A histidine on a helix of stage V sporulation protein G, from Bacillota, lay where the binding loops of a nanobody converged. All structures and outcomes here were computed, and none was measured at the bench.

Target: MKQAPDPTLTSQRETLPMQVDVKIHSLHASGPVLADASVNLNGCFAIRGVKVVEGSNGPFVSMPSYKGRDGYKDICFPCTKEFHQQFHQAVLDAYQQTLAQIPQRQQEGQSQDAPPAPEMKM

Starting nanobody: QVQLQESGGGLVQAGGSLRLSCTTSGFYDGIYRLSWFRQAPGEEREFVGRIEVLFDVTRYADSVKGRFTISRDNAKNTFYLQMNSLKTEDTAVYYCAAEVYGDLDPYWGQGTQVTVSS

Backbone model:
């Protein structure tokens, strides 16, 4: 006989599994933005404007945001720790895999698909 | 209930330093992002800096980069804003805001005044 499940588990971990599919649209050789991405959740919800940015401890994932009264606010975001980790890692893995797929391109760094000049901040 | 309290503000001469604290209770381990904002009289609230807690990544507004540093002490459930090389334009009420897993809106402190005199 299998271990009797805790009866309170009718609601435990009934969160739907979340499939996170990432597409890297562009890579940037320099600047605070390292890559532009989109994300599809479960094949049925698309998020544009996800970015990989240079942070204090390496690349991290920036969500699309708008400027509100109290500064920039994320338009959408993972709201549980477990999914936050999954989402972040999926985007970073896709970024690293995309970097690894350009060894024959002149990685010595002159291919400049420069973003539009006005994205400069400061 | 979530409570944030800023402290450490005060009067300081230009070129001086202050360290602000943002103390949390009841949910420190659920905070995934902690941000500092400031608002001078008659101005809009301005982003100062933030820490992405889960990933230990900090970002700062250009106006404070290199002068301000965010850190934390997990044993005290406290985040800090170290402010160095202060300028008169840094005079403002400083706020911390915490974003917590499971909640859609951030929690705000009541603010602490920083006044930089020349």
């Amino acid at each position: 006989m299998k271990q009797a499940p805790d009866p309170t588990l009718t609601s435990q971990r009934e969160t739907l599994p979340m499939q996170v599919d990432v597409k890297i649209h562009s890579l940037h050789a320099s600047g605070p933005v390292l890559a532009d991405a989109s994300v599809n959740l479960n094949g049925c919800f698309a998020i544009r404007g996800v970015k990989v940015v240079e942070g204090s401890n390496g690349p991290f994932v920036s969500m699309p945001s708008y400027k509100g009264r109290d500064g920039y606010k994320d338009i959408c975001f993972p709201c549980t720790k477990e999914f936050h980790q999954q989402f972040h890692q999926a985007v970073l893995d896709a970024y690293q895999q995309t970097l690894a797929q350009i060894p024959q391109r002149q990685q010595e760094g002159q291919s400049q698909d420069a973003p539009p000049a006005p994205e400069m901040k400061m | 209930q979530v409570q944030l309290q800023e402290s450490g503000g005060g009067l300081v001469q230009a070129g001086g330093s202050l360290r602000l604290s943002c103390t949390t209770s009841g949910f420190y381990d659920g905070i995934y992002r902690l941000s500092w904002f400031r608002q001078a009289p008659g101005e809009e609230r301005e982003f100062v800096g933030r820490i992405e807690v889960l990933f230990d990544v900090t970002r700062y507004a250009d106006s404070v980069k290199g002068r301000f540093t965010i850190s934390r002490d997990n044993a005290k459930n406290t985040f800090y804003l170290q402010m160095n090389s202060l300028k008169t334009e840094d005079t403002a009420v400083y706020y911390c805001a915490a974003e917590v897993y499971g909640d859609l809106d951030p929690y705000w402190g009541q603010g602490t005044q920083v006044t930089v005199s020349s």

Numbering runs sequentially along each chain, and residues are the binder's unless assigned to the target. Initially, Leu54, Phe55 and Tyr101 surrounded that histidine, target His84, while Arg33 and Arg45 formed salt bridges with target Asp74 and Asp70. Each variant was compared with the template, the best design up to that point.

## Variant 1

With glycine 102 to tyrosine in CDR3, the nanobody was predicted to bind more tightly. The backbone hydrogen bond to target Cys79 survived a shift in pose, and the new ring packed against that cysteine, probably adding surface that glycine could not supply. This variant became the template.

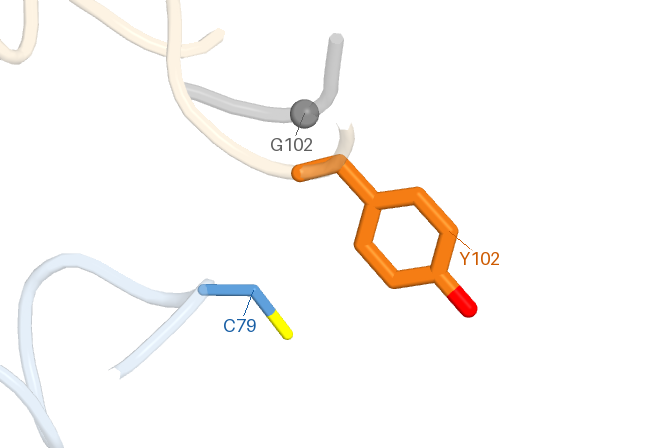
Glycine 102 to tyrosine beside target Cys79, with the old residue gray, the new orange and the target blue. The close-ups each come from a single predicted structure, whose polar contacts are dashed; the discussion ignores those that don't recur across predictions.

## Variant 2

Mutating tyrosine 32 to threonine in CDR1 sharply lowered predicted affinity. The ring had rested on target His84, and without it no reliable pose emerged, suggesting that threonine was too small to substitute.

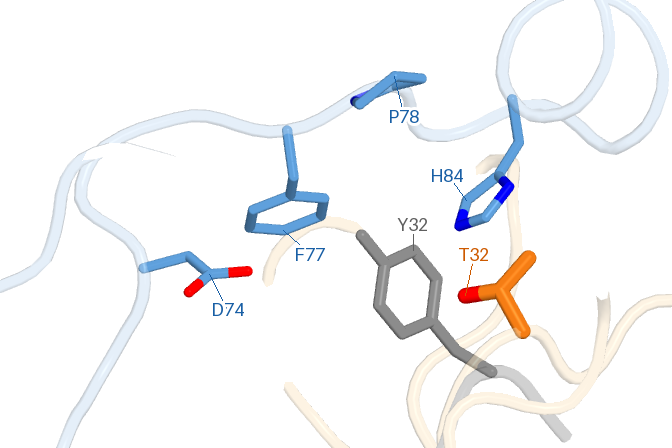
Tyrosine 32 to threonine, with target Phe77 and His84.

## Variant 3

When tyrosine 28 to phenylalanine, phenylalanine 55 to isoleucine, arginine 59 to asparagine and tyrosine 102 to proline were modeled, the complex was greatly destabilized. Its geometry was uncertain. Proline lacks an amide hydrogen and may have disrupted pairing with target Cys79, although no mutation was isolated.

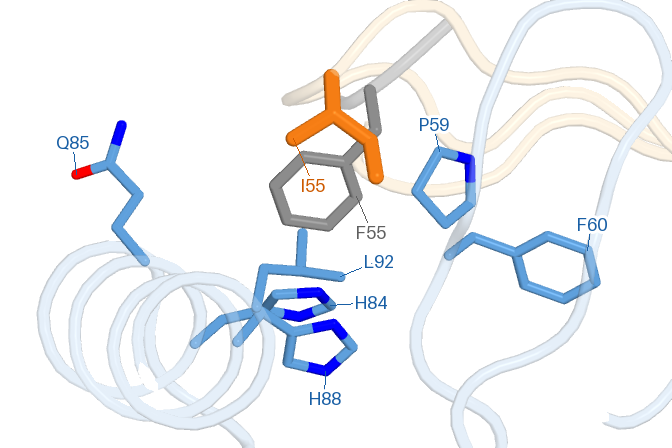
Phenylalanine 55 to isoleucine, with target Phe60, His84 and His88.

## Variant 4

Tyrosine 32 to tryptophan, leucine 54 to asparagine, phenylalanine 55 to tyrosine and valine 57 to serine gave a predicted affinity gain. In a shifted pose, the larger Trp32 spanned target Phe77 and His84. In CDR2, Tyr55 packed against target Phe60, His88 and Leu92, and hydrogen-bonded to the target's His88 and Val61 backbone. Asn54 bonded to target His84, and Ser57 to the backbone of target Ser56.

The new polar groups plausibly satisfied partners bordering a hydrophobic patch. All four mutations entered the template.

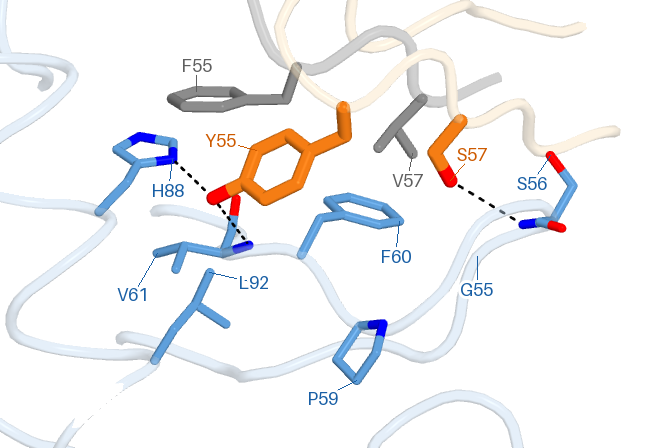
Phenylalanine 55 to tyrosine and valine 57 to serine, with target Ser56, Phe60, Val61 and His88.

## Variant 5

With asparagine 54 to serine, tyrosine 55 to isoleucine, tyrosine 101 to glutamate and tyrosine 102 to glutamine in place, predicted binding was much worse. The pose moved, Ile55 lacked the tyrosine's hydrogen bonds, and CDR2 lost its bonds to target Ser56. Glu101 also approached target Glu82, a potentially repulsive pairing.

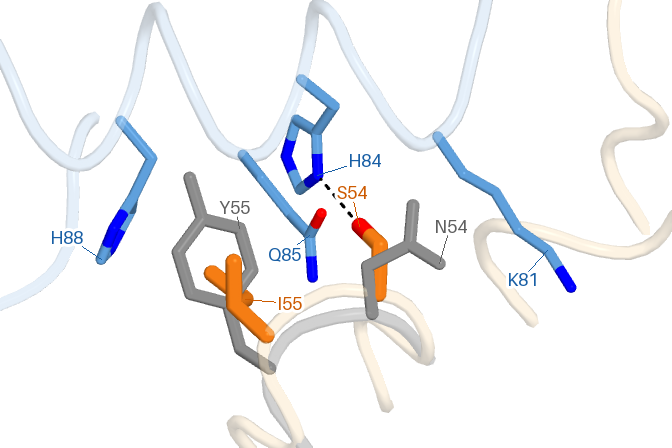
Tyrosine 55 to isoleucine and asparagine 54 to serine near target His84 and His88, with the old binder laid onto the new pose.

## Variant 6

The combination of tryptophan 32 to phenylalanine, tyrosine 55 to phenylalanine, serine 57 to valine and threonine 58 to alanine was expected to bind far more weakly. Phe32 kept the same partners, but the three deleted hydroxyls cost side-chain hydrogen bonds to target Ser56, Val61 and His88. Nonpolar packing apparently did not compensate.

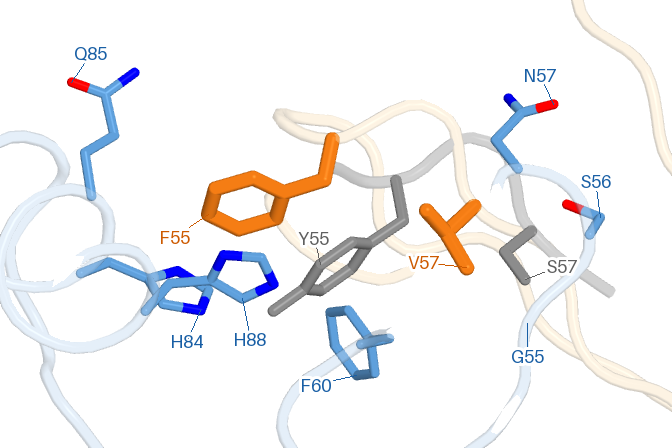
Tyrosine 55 to phenylalanine and serine 57 to valine, with target Ser56, Phe60 and His88.

## Variant 7

Once asparagine 54 to leucine, tyrosine 55 to phenylalanine, tyrosine 102 to arginine and leucine 104 to proline were introduced, predicted binding was far looser. No dependable pose was available to explain this, though the missing Tyr55 hydroxyl may have contributed.

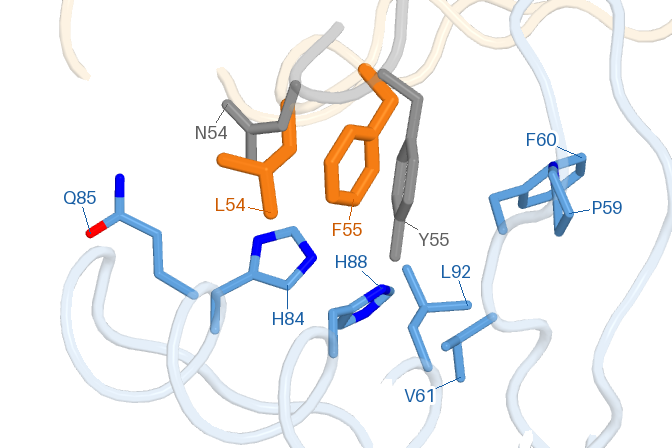
Tyrosine 55 to phenylalanine and asparagine 54 to leucine, with target Phe60, His84 and His88.

## Variant 8

Through asparagine 54 to glutamine, tyrosine 55 to lysine, serine 57 to glycine and leucine 104 to isoleucine, computed affinity fell steeply. The nanobody could not be placed reliably. A charged lysine may have suited the patch at target Phe60 and Leu92 poorly.

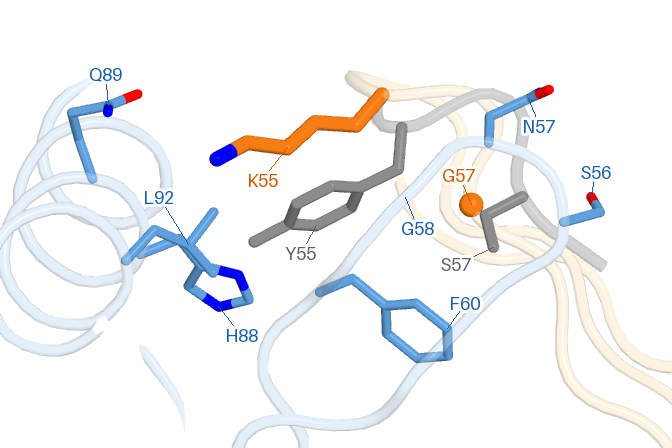
Tyrosine 55 to lysine and serine 57 to glycine, with target Ser56, Phe60 and Leu92.

## Variant 9

When tryptophan 32 to serine was modeled, the complex was strongly destabilized. Serine lost the packing on target Phe77 and His84, the pose shifted, and Tyr102 lost its backbone bond to target Cys79. As in variant 2, a large ring here seemed to help seat the nanobody.

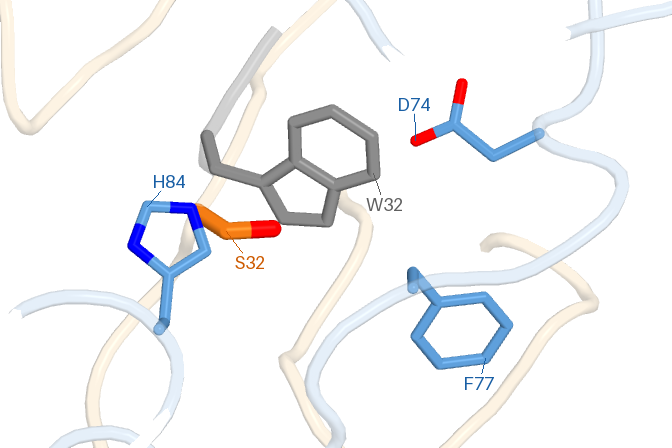
Tryptophan 32 to serine, with target Phe77 and His84.

## Variant 10

Asparagine 54 to leucine, serine 57 to alanine, tyrosine 102 to serine and aspartate 105 to tyrosine produced a large predicted affinity loss. Ala57 lacked the bond to target Ser56, and Ser102 the packing on target Thr80. In the altered pose, even the unchanged Tyr55 lost its bonds to target Asn57 and Val61, suggesting that it depended on its surroundings.

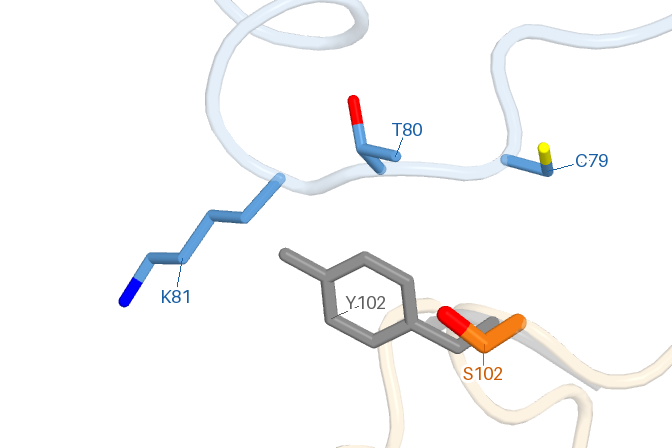
Tyrosine 102 to serine, with target Cys79 and Thr80.

## Variant 11

With asparagine 54 to phenylalanine in place, predicted binding was about the same. Packing on target His84 and Gln85 replaced a hydrogen bond to that histidine, apparently an even trade. The template kept Asn54.

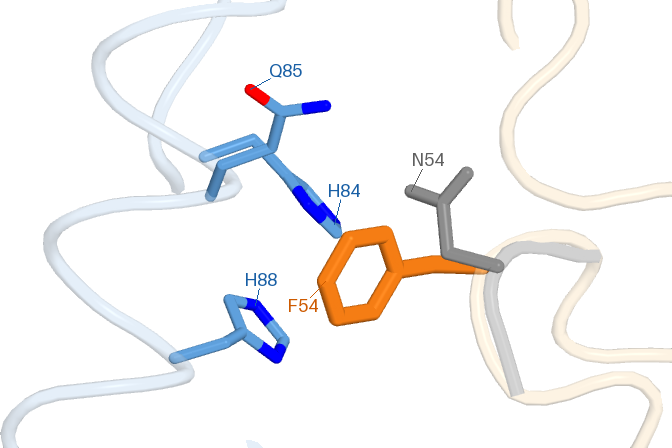
Asparagine 54 to phenylalanine, with target His84 and Gln85.

## Variant 12

Tryptophan 32 to phenylalanine, tyrosine 55 to phenylalanine, serine 57 to valine and tyrosine 102 to leucine were together expected to weaken binding greatly. Phe32 only grazed target Phe77 and His84, and positions 55 and 57 lost their hydrogen bonds. Either loss could have mattered.

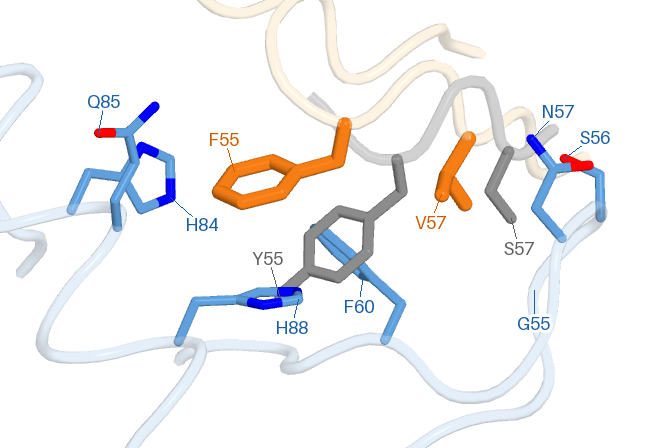
Tyrosine 55 to phenylalanine and serine 57 to valine, with target Gly55, Phe60 and His88.

## Variant 13

Once glycine 30 to serine, tryptophan 32 to tyrosine, tyrosine 55 to phenylalanine and tyrosine 102 to glycine were introduced, modeled binding was much looser. Backbone bonds to target Asn57 and Cys79 persisted, but apparently could not offset lost packing on target Phe77 and Thr80 and the missing hydroxyl at position 55.

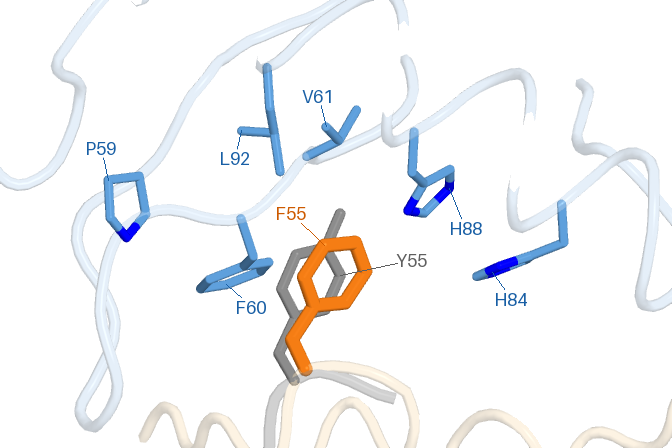
Tyrosine 55 to phenylalanine, with target Phe60, Val61 and His88.

## Variant 14

Mutating tryptophan 32 to glutamine, asparagine 54 to glutamine, aspartate 56 to tyrosine and tyrosine 102 to phenylalanine sharply reduced predicted affinity. No trustworthy pose resulted. Variants 2 and 9 made removal of the ring at position 32 a plausible cause.

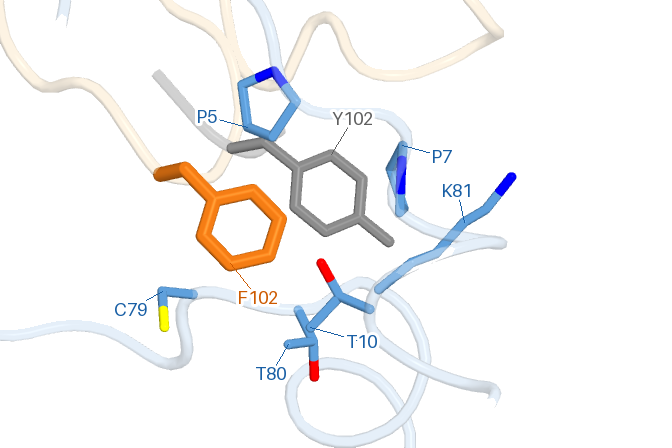
Tyrosine 102 to phenylalanine, with target Cys79 and Thr80.

## Variant 15

When arginine 50 to leucine was modeled in CDR2, the complex was destabilized. Arginine had only brushed target Tyr72, and leucine made no lasting contact, so direct interactions explained little. Tyr55 lost its bond to target Val61, hinting at an indirect effect.

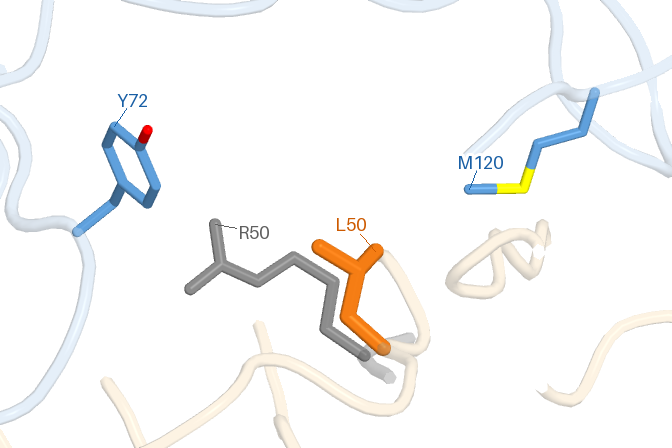
Arginine 50 to leucine, with target Tyr72 and Met120.

## Variant 16

Aspartate 56 to histidine, valine 100 to alanine, leucine 104 to isoleucine and proline 106 to aspartate yielded a predicted affinity gain. In CDR3, Asp106 formed a new salt bridge with target Lys73, and Ile104 packed against target Phe77, which leucine had merely skimmed. His56 made marginal contacts and Ala100 no steady ones. The added charge pairing and packing offered a likely explanation, but neither was isolated. All four mutations joined the template.

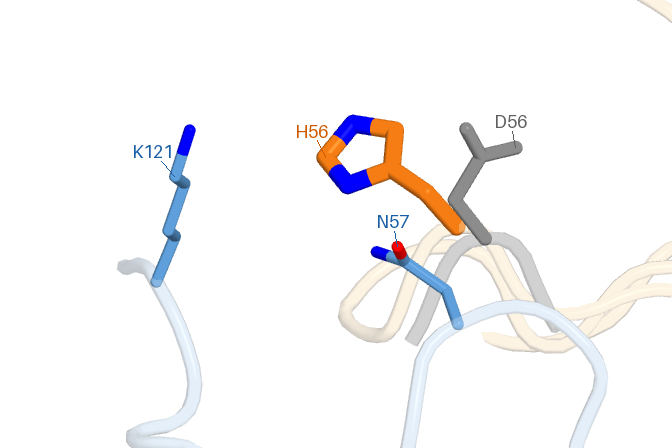
Aspartate 56 to histidine, with target Asn57 and Lys121.

## Variant 17

With tyrosine 55 to phenylalanine alone, predicted binding was much worse. The ring still met target Phe60 and His88, but lost hydrogen bonds to target Val61 and His88 and packing on target Leu92 and Met120. This comparison isolated the hydroxyl, which probably anchored the ring in place.

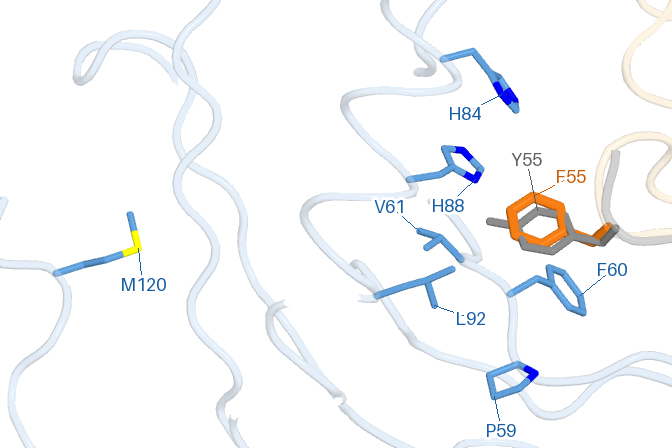
Tyrosine 55 to phenylalanine, with target Val61, His88, Leu92 and Met120.

## Variant 18

Asparagine 54 to leucine, tyrosine 55 to phenylalanine, serine 57 to valine and aspartate 105 to glutamate were expected to give weaker binding than the template. Side-chain hydrogen bonds from positions 55 and 57 again disappeared. Leu54 packed against target Lys81, His84 and Gln85, perhaps softening the loss, while Glu105 found no steady partner.

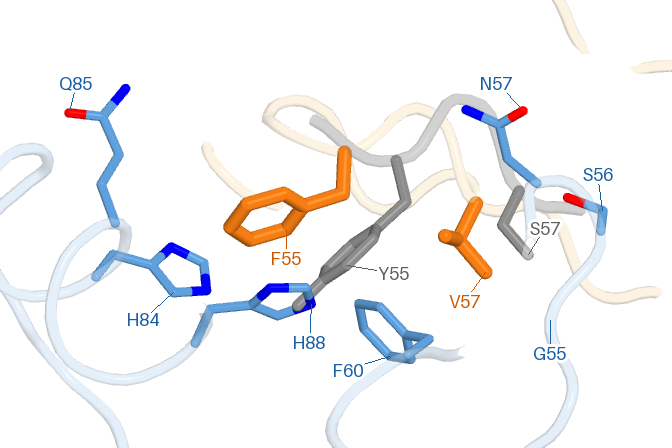
Tyrosine 55 to phenylalanine and serine 57 to valine, with target Ser56, Phe60 and His84.

## Final design

Variant 16 was the best design, combining its mutations with those of variants 1 and 4. It had a confidently modeled interface and was predicted to bind far better than the starting nanobody.

Final nanobody: QVQLQESGGGLVQAGGSLRLSCTTSGFYDGIWRLSWFRQAPGEEREFVGRIEVNYHSTRYADSVKGRFTISRDNAKNTFYLQMNSLKTEDTAVYYCAAEAYYDIDDYWGQGTQVTVSS

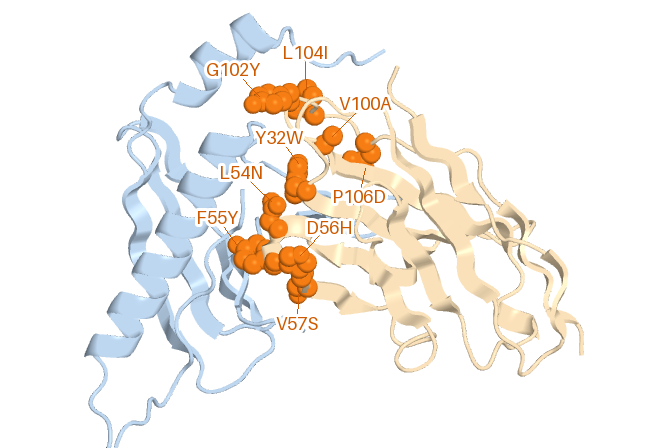
The final complex, with the target pale blue, the binder pale orange and side chains differing from the start as orange spheres.

The predictions most clearly favored tyrosine at position 55, packing on target Phe60 and Leu92 while hydrogen-bonding to target Val61 and His88, and a large aromatic at position 32 against target Phe77 and His84. Tyrosine was preferred to glycine at 102, beside target Cys79, and arginine to leucine at 50. Position 54 accepted asparagine or phenylalanine.

Support for small hydroxyl side chains at 57 and 58, isoleucine at 104 and aspartate at 106 came only from combined mutations. Tyr101 remained against target His84, and Arg33 and Arg45, never varied, paired with the target's aspartates. The predictions argued against small polar residues at 32, removal of the hydroxyl at 55 and, less certainly, new prolines in CDR3.